Designing a minibinder against a Paenibacillus redoxin

A hydrophobic surface bordered by charges sets a binder two chemical tasks: it has to cover greasy side chains closely, and it has to make up for any water it strips from polar groups. The target here, a redoxin family protein from Paenibacillus, offers such a site. Its strands and helices present isoleucine, methionine and phenylalanine, while the neighboring loops carry aspartate and glutamate.

Target sequence: MYVKFWASWCPICLAGLEEINNLSKEEKDFIVLTIVAPGYKNEKDTEAFKKWFSGVEEAPDLIVMLDEGGKIAEQFQVRGYPTSSYIDSNGMIVKTVPGHVDNKQIRESFATIK

Starting binder, 88 residues: SLISKYEKTAELLEKLGNEKLKGEEKKEFEKLLKEFKEKIEELKRKGLSEKEQRRILFKYYAKAFLALAKAEKIFSLDEFAIIFGLLQ

Folding the sequences together gives this model.
């Protein structure tokens, strides 16, 4: 499972939404999830985020988990956006990497994760 | 126990599928959910470690979750708090 932590105000995150949406649709042996944290680090509240995201057309297939208040972001020690977490087939976190990664890097990481 | 956590996860998936899915999407989801539930029951009869149980059940869980996620893309974390408990 690949997990991307992102924010609606993060320009690098927004520039990558179409790319990660495309990965989520492709044939692969892992799941793509993303997490935003309403009410945390200047993110919109839940309803405002949902309204804003309904107007985002480049990521119609992207799964978004709402981490209200940022509890999961804090547990994963997410310090900036975007941040990637890689989860193995046993449900264990293998690594968490700050900064943008492209789809090639994500696939290469999963080539060595069991 | 890990098995009981996966049983609760299957119950949550079933509830959400009934609320959010219709037609062919619901039929595919119900097939995958049935397979997941059957695997849970099978593993109750085996003396596998939690690591082995998680390895097997996570794959079945993931298929059912993705089938649900075809119709609904935004999930509250409270709806899937069990999922993150399984990741930790």
């Amino acid at each position: 499972m690949y997990v991307k932590f992102w924010a609606s105000w993060c320009p690098i995150c927004l520039a990558g939404l179409e790319e990660i949406n495309n990965l989520s649709k492709e044939e692969k042996d892992f799941i793509v999830l993303t997490i935003v944290a309403p009410g945390y680090k200047n993110e919109k509240d839940t309803e405002a985020f949902k309204k804003w995201f309904s107007g985002v057309e480049e990521a119609p297939d992207l799964i978004v988990m709402l981490d209200e208040g940022g509890k999961i972001a804090e547990q994963f020690q997410v310090r900036g956006y975007p941040t990637s977490s890689y989860i193995d087939s046993n449900g264990m976190i293998v690594k968490t990497v700050p900064g943008h990664v492209d789809n090639k890097q994500i696939r290469e990481s999963f080539a060595t994760i069991k | 126990s890990l098995i009981s956590k996966y049983e609760k996860t299957a119950e949550l998936l079933e509830k959400l599928g009934n609320e959010k899915l219709k037609g062919e999407e619901k039929k595919e989801f119900e097939k995958l959910l049935k397979e997941f539930k059957e695997k849970i029951e099978e593993l109750k009869r085996k003396g596998l470690s939690e690591k082995e149980q998680r390895r097997i059940l996570f794959k079945y869980y993931a298929k059912a979750f993705l089938a649900l996620a075809k119709a609904e893309k935004i999930f509250s974390l409270d709806e899937f708090a069990i999922i993150f408990g399984l990741l930790q």

In the starting design, a short stretch of binder from K73 to L77 lies alongside a target strand, making backbone hydrogen bonds with the target's V64 and L66. The binder's third and fourth helices cover the surrounding surface, and its first two sit mostly away from the target.

Every structure and change in binding described here is a computer prediction, and none has been measured. Mutations are always in the binder, and each mutant is built from and compared with the reference, meaning the best design so far.

Mutant 1 combines F58->N, K59->I and F75->Y. In the third helix, F58 rests against the target's M1, S89 and G91, and K59 grazes S89. F75, in the binder's strand, lies over the target's I63 and M65. The mutant is predicted to bind worse, and no reliable bound arrangement emerges. Adding polar groups at two hydrophobic contacts could be costly, but the three mutations cannot be separated.

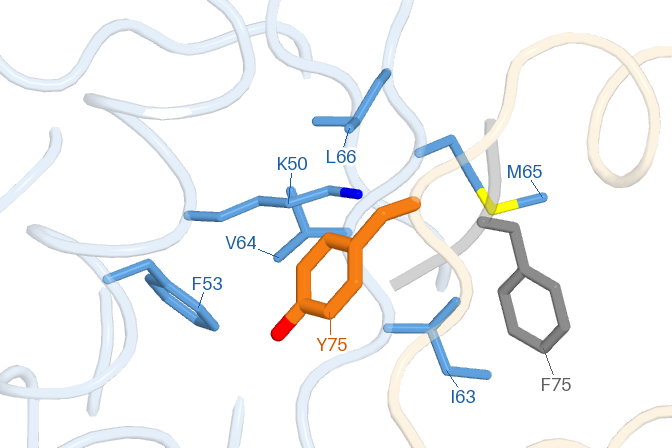
F75->Y near the target's I63, V64, M65 and L66, with the old side chain in gray, the new one in orange and target residues in blue. Only one of the repeated predictions is pictured each time, with dashes for its possible hydrogen bonds; the text goes by what most predictions agree on, which may be fewer bonds.

Mutant 2 carries T9->V, L43->V and A81->E, in the first, second and fourth helices. None of the original residues touches the target consistently. Predicted affinity is essentially unchanged. E81 only brushes the target's K71, so the opposite charges probably gain little from each other. The starting design remains the reference.

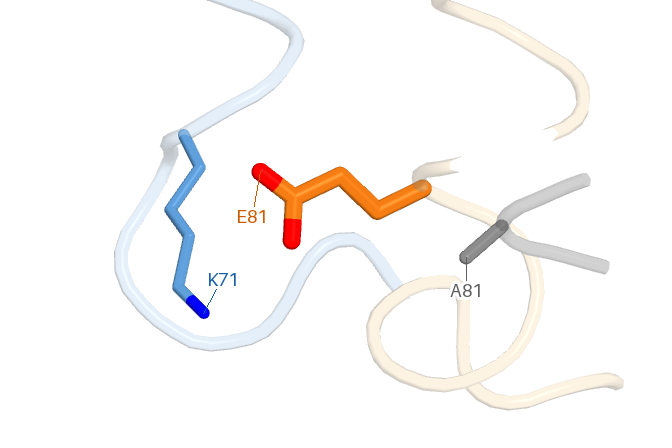
A81->E beside the target's K71.

Mutant 3 pairs F58->T with L77->D. F58 covers the patch around the target's M1. L77, in the loop after the binder's strand, contacts the target's D67 and I72 and shares a backbone hydrogen bond with its L66. The pair is predicted to be very damaging, and the binder finds no dependable placement. Aspartate would bring negative charge near the target's D67 and E68, though losing the ring at 58 could matter as much.

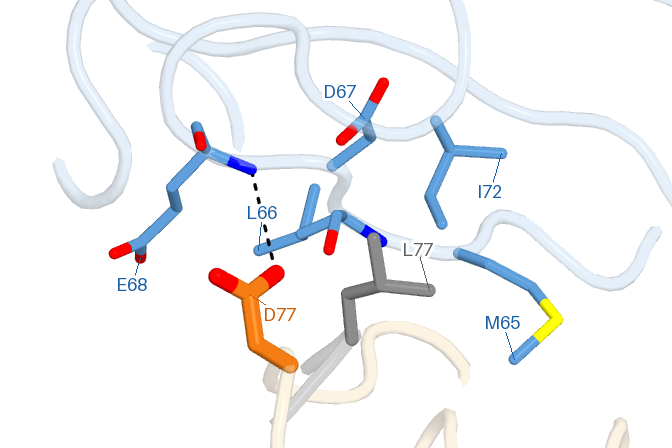
L77->D among the target's M65, L66, D67, E68 and I72.

Mutant 4 makes a single mutation, K22->S, at a loop position with no lasting hold on the target. It is expected to enhance affinity and becomes the reference. The serine also stays clear of the target. Elsewhere, the binder's D78 gains a salt bridge to the target's K71, while F58 loosens from M1 and S89. Any benefit seems indirect, and the contacts do not clearly explain it.

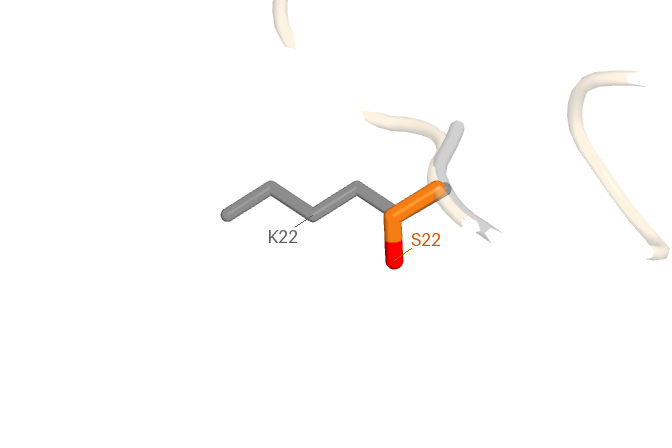
K22->S, with no target residue close enough to be drawn.

Mutant 5 introduces F58->Y and K73->V. F58 now only skims the target's M1 and S89. K73, just before the binder's strand, leans on the target's D61 and hydrogen bonds through its backbone to V64. This mutant is expected to be a much weaker binder, and its position on the target is uncertain. The added hydroxyl may be hard to accommodate, or valine may be a poor substitute for a long, positive side chain beside an aspartate.

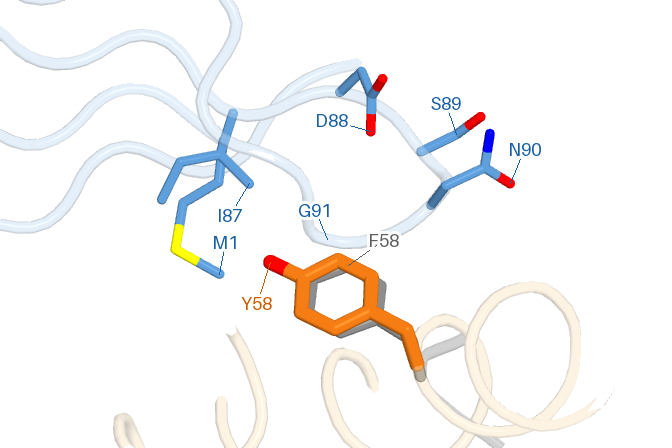
F58->Y near the target's M1, I87, S89, N90 and G91.

Mutant 6 brings together L32->K and L77->V. L32 sits in the second helix, off the interface, whereas L77 reaches the target's I35, M65, D67 and I72. The mutant comes out ahead in the prediction, and both mutations enter the reference. K32 remains away from the target. V77 keeps the backbone hydrogen bond to the target's L66 and nestles against M65, L66 and D67. Valine branches close to the backbone and favors extended conformations, which may suit the end of a paired strand, although this mutant alone cannot assign the credit.

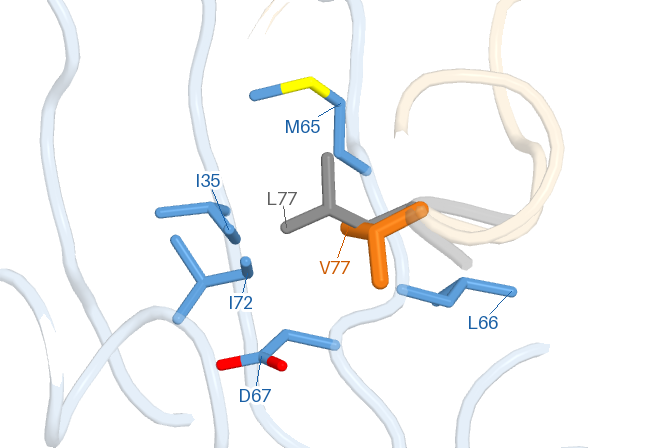
L77->V with the target's I35, M65, L66, D67 and I72.

Mutant 7 has F75->I, V77->L and L86->I. F75 covers the target's I63 and M65, V77 sits against M65, L66 and D67, and L86, in the fourth helix, lightly meets G91. The combination is expected to reduce affinity sharply. The backbone hydrogen bonds survive and L77 reaches the target's I35, but I75 loses the ring's side-chain contacts and I86 falls out of touch. Strand pairing by itself appears insufficient.

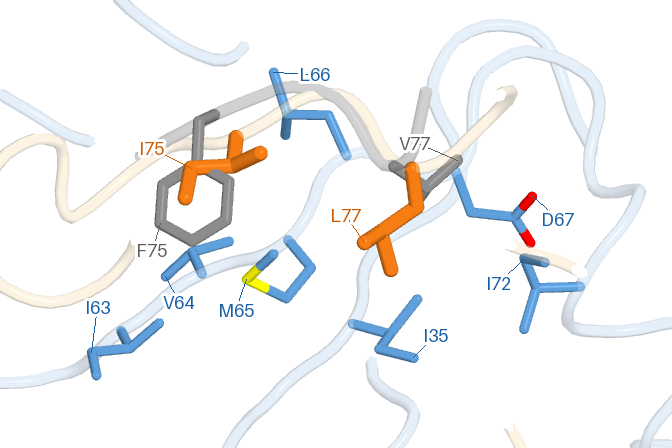
V77->L and F75->I along the target's I63 to D67, with I35 and I72 nearby.

Mutant 8 makes V77->L alone, replacing the valine that lies against the target's M65, L66 and D67 while keeping the binder's K32. It is predicted to bind far worse. Leucine retains the backbone hydrogen bond and touches the target's I72, but gives up valine's close fit along the strand. This points to valine as the useful mutation in mutant 6, and suggests that shape matters more here than extra hydrophobic bulk.

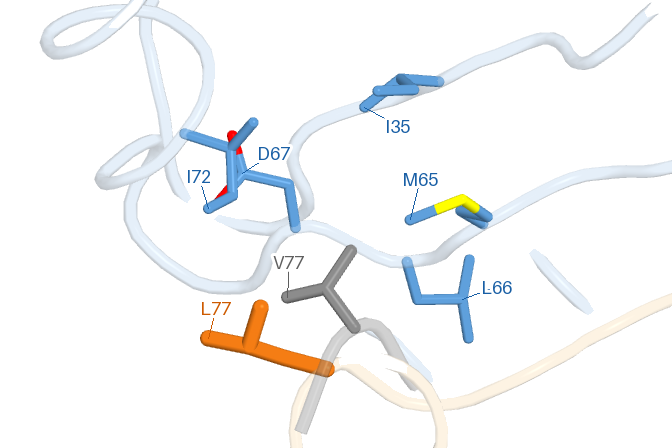
V77->L beside the target's I35, M65, L66, D67 and I72.

Mutant 9 puts V77->R at the same position, next to the target's M65, L66 and acidic D67. In the prediction it falls a long way behind. Arginine contacts the target's E68 and hydrogen bonds to that residue's backbone, but the backbone bond to L66 and the contact with M65 disappear. Reaching the acidic loop apparently cannot repay the loss of a compact residue seated on the strand.

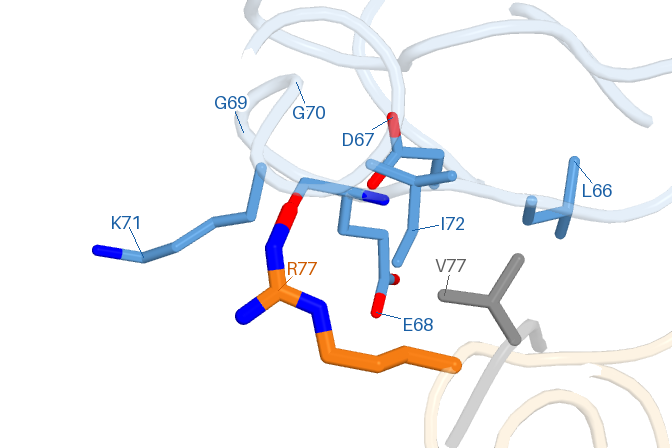
V77->R near the target's L66, D67, E68, K71 and I72.

Mutant 10 makes only F75->I, exchanging the ring that covers the target's I63 and M65. The mutation is predicted to be severely damaging. Isoleucine preserves the backbone hydrogen bonds to the target's V64 and L66 without keeping either side-chain contact, even as the binder's F65 picks up M65. Although isoleucine is hydrophobic and comfortable in strands, it probably cannot fill this space as a broad, flat ring does.

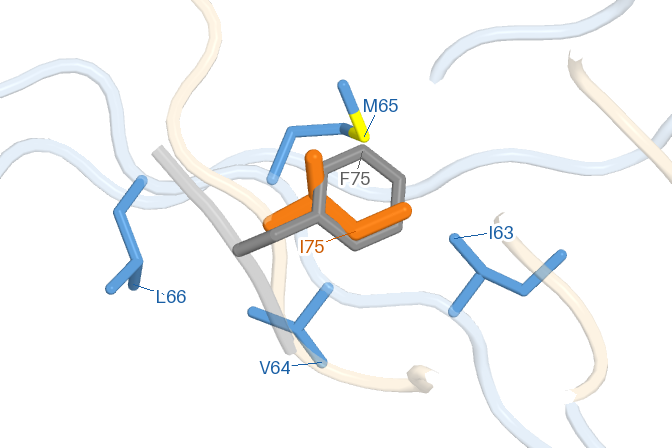
F75->I opposite the target's I63, V64, M65 and L66.

Mutant 11 combines F58->W, F75->I and V77->L. F58 contacts the target's M1, N90 and G91, while F75 and V77 flank its M65. A much weaker binder is expected. Tryptophan extends its coverage to the target's S89, and both I75 and L77 touch M65, yet these contacts do not rescue two mutations that are each unfavorable alone. What tryptophan would do by itself remains unknown.

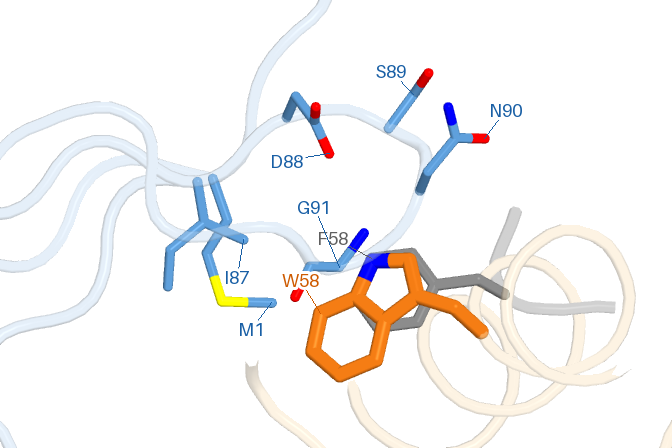
F58->W against the target's M1, I87, S89, N90 and G91.

Mutant 12 tests L86->I, at a fourth-helix residue that just reaches the target's G91. It is expected to reduce affinity. Isoleucine loses that light touch, and the binder's K73 trades a hydrogen bond to the backbone of the target's P60 for contact with D61. Isoleucine is less favorable in helices than leucine, which may contribute, since the contact changes are small.

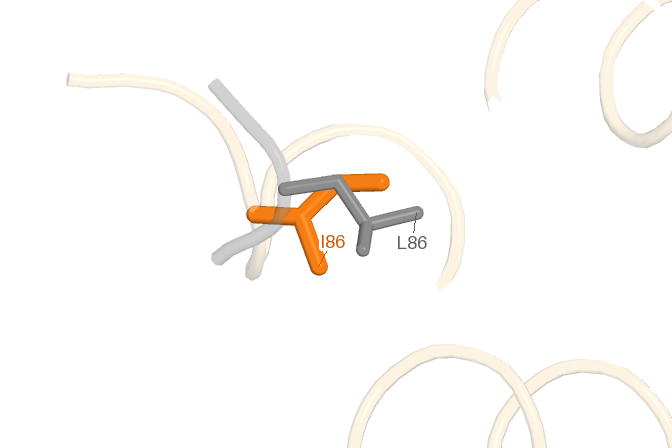
L86->I, with no target residue near enough to appear.

Mutant 13 changes the binder's last residue, Q88->Y, where glutamine has no stable partner on the target. The mutant comes out behind in the prediction. Tyrosine grazes the target's M92, and the binder's L86 gains contacts with the target's F76 and I87. However, the binder's F84 leaves the target's I72 and F76, and its I83 leaves M1. The bulky end residue may shift the fourth helix into a poorer fit.

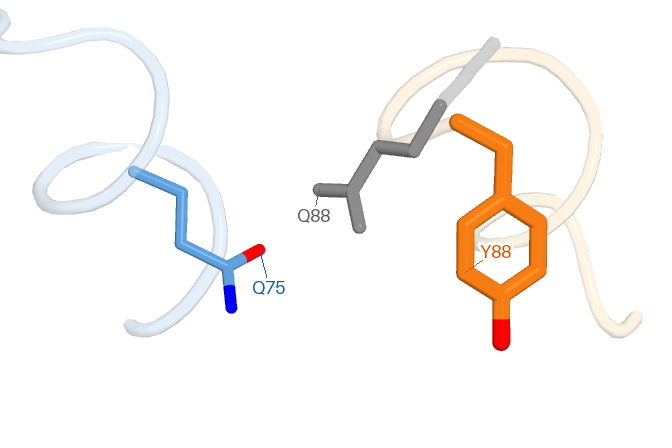
Q88->Y near the target's Q75.

Mutant 14 carries D78->S and G85->S, both in the fourth helix. D78 sits near the like charge of the target's E68, and G85 has no regular contact. The pair is predicted to be tolerated, with about the same affinity, and is not carried forward. S78 lightly touches E68, S85 stays off the target, and the binder's S76 gains a hydrogen bond to E68. Removing the repulsion looks sensible chemically but brings no net gain here.

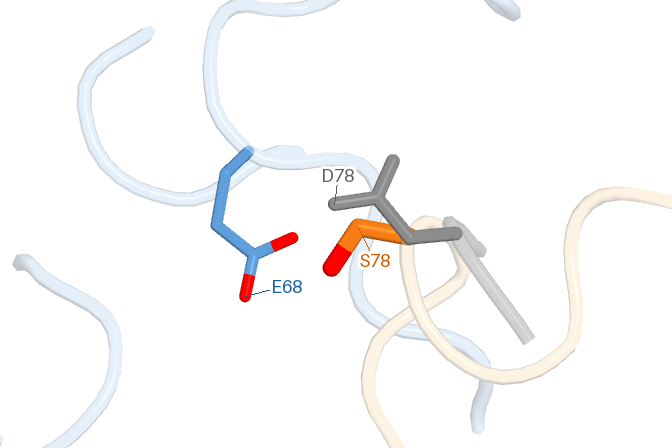
D78->S beside the target's E68.

Mutant 15 makes A69->N, F75->M and F84->I. A69, in the third helix, meets the target's I63; F75 covers I63 and M65; and F84 spans M65, I72 and F76. Binding is predicted to be much worse. N69 still meets I63, but M75 keeps only M65 among its side-chain partners, and I84 only F76. Thinner hydrophobic coverage is a plausible cause, as is a polar amide beside I63, and no one mutation can be blamed.

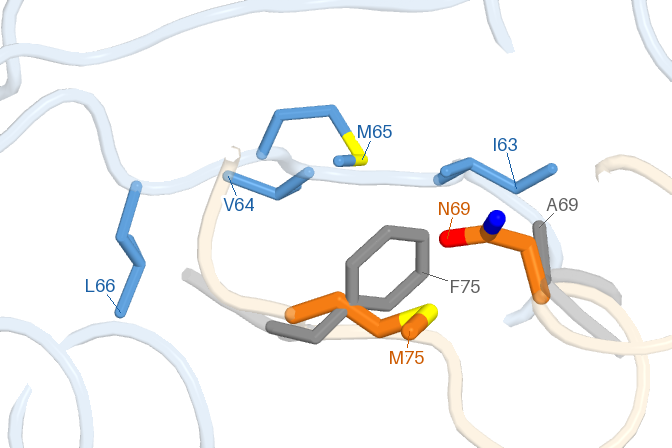
F75->M and A69->N near the target's I63, V64, M65 and L66.

Mutant 16 pairs L12->E with L43->V, at positions in the first and second helices that lie off the interface. It is expected to be a weaker binder. Neither new residue reaches the target, though the binder's I83 loses the target's M1 and its K73 shifts from P60 to D61. The contacts offer little explanation, but replacing leucines might disturb the binder's own core.

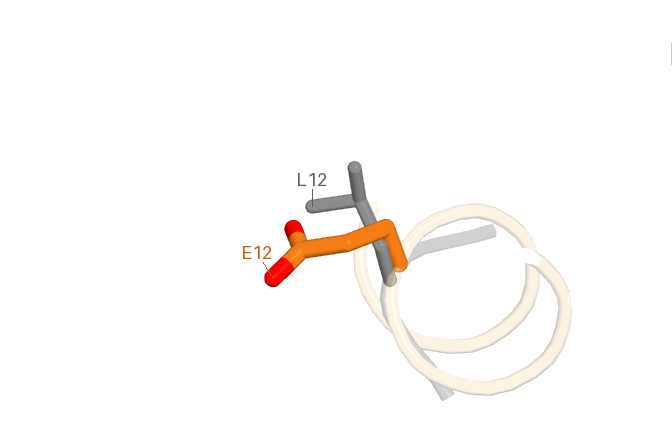
L12->E, with no target residue within drawing range.

Mutant 17 combines F65->L, L66->E and D78->S. In the third helix, the binder's F65 and L66 contact the target's L33 and I31 respectively, while D78 lies near the target's E68. The combination is predicted to be advantageous and becomes the reference. L65 only brushes the target's M1 and L33, and E66 still rests on I31. S78 hydrogen bonds to both the side chain and backbone of E68, and the binder's S76 also bonds to E68. Replacing repulsion with hydrogen bonds may help, but D78->S gave no gain alongside G85->S, so the credit stays with the combination.

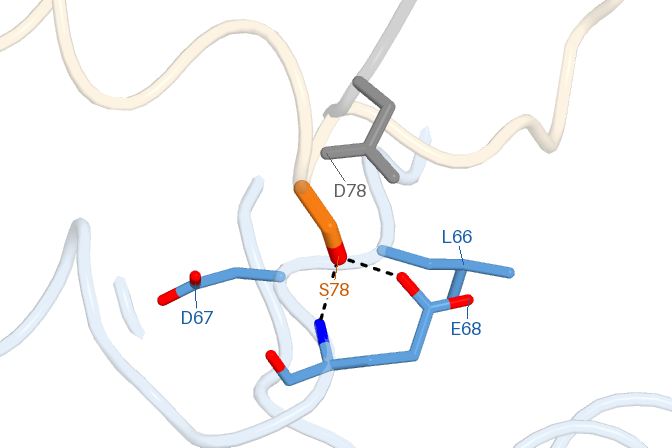
D78->S next to the target's L66, D67 and E68.

Mutant 17 is the best design overall. It carries K22->S, L32->K, F65->L, L66->E, L77->V and D78->S, and is predicted to bind far better than the starting design, with a confidently modelled interface.

Final binder: SLISKYEKTAELLEKLGNEKLSGEEKKEFEKKLKEFKEKIEELKRKGLSEKEQRRILFKYYAKALEALAKAEKIFSVSEFAIIFGLLQ

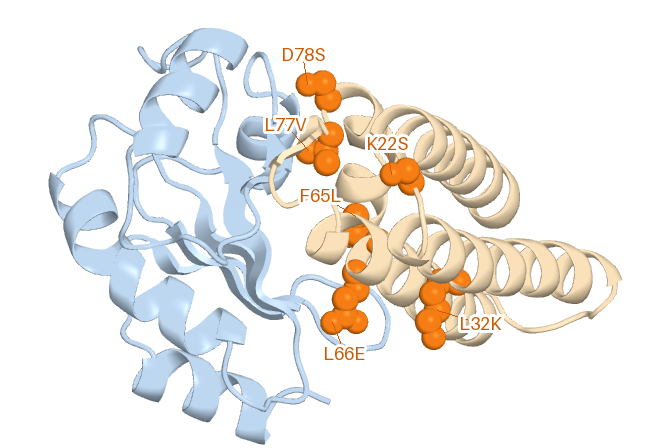
The whole final complex, with the target in pale blue, the binder in pale orange and side chains that differ from the start as orange spheres.

For this target, the predictions favor a short binder strand paired with the target's V64 and L66, with closely fitting side chains over its M65. The clearest preferences are for phenylalanine at binder position 75 and compact valine at 77. Isoleucine at 75, and leucine or arginine at 77, each carry a large predicted penalty.

Around that strand, the favored design spreads hydrophobic residues across the site. The binder's I74 meets the target's F49, F58 covers M1 and the stretch from I87 to G91, F84 spans M65, I72 and F76, and L87 reaches I87 and I93. The rings at 58 and 84 look worth keeping, though they were only ever replaced alongside other mutations. At the acidic edge, small hydrogen-bonding residues at 76 and 78 suit the target's E68 in the final combination.

The predictions argue against isoleucine at binder position 86, tyrosine at 88, and trading strand pairing for a reach toward the acidic loop. They also favor care with residues away from the interface, which can move predicted affinity in either direction without touching the target.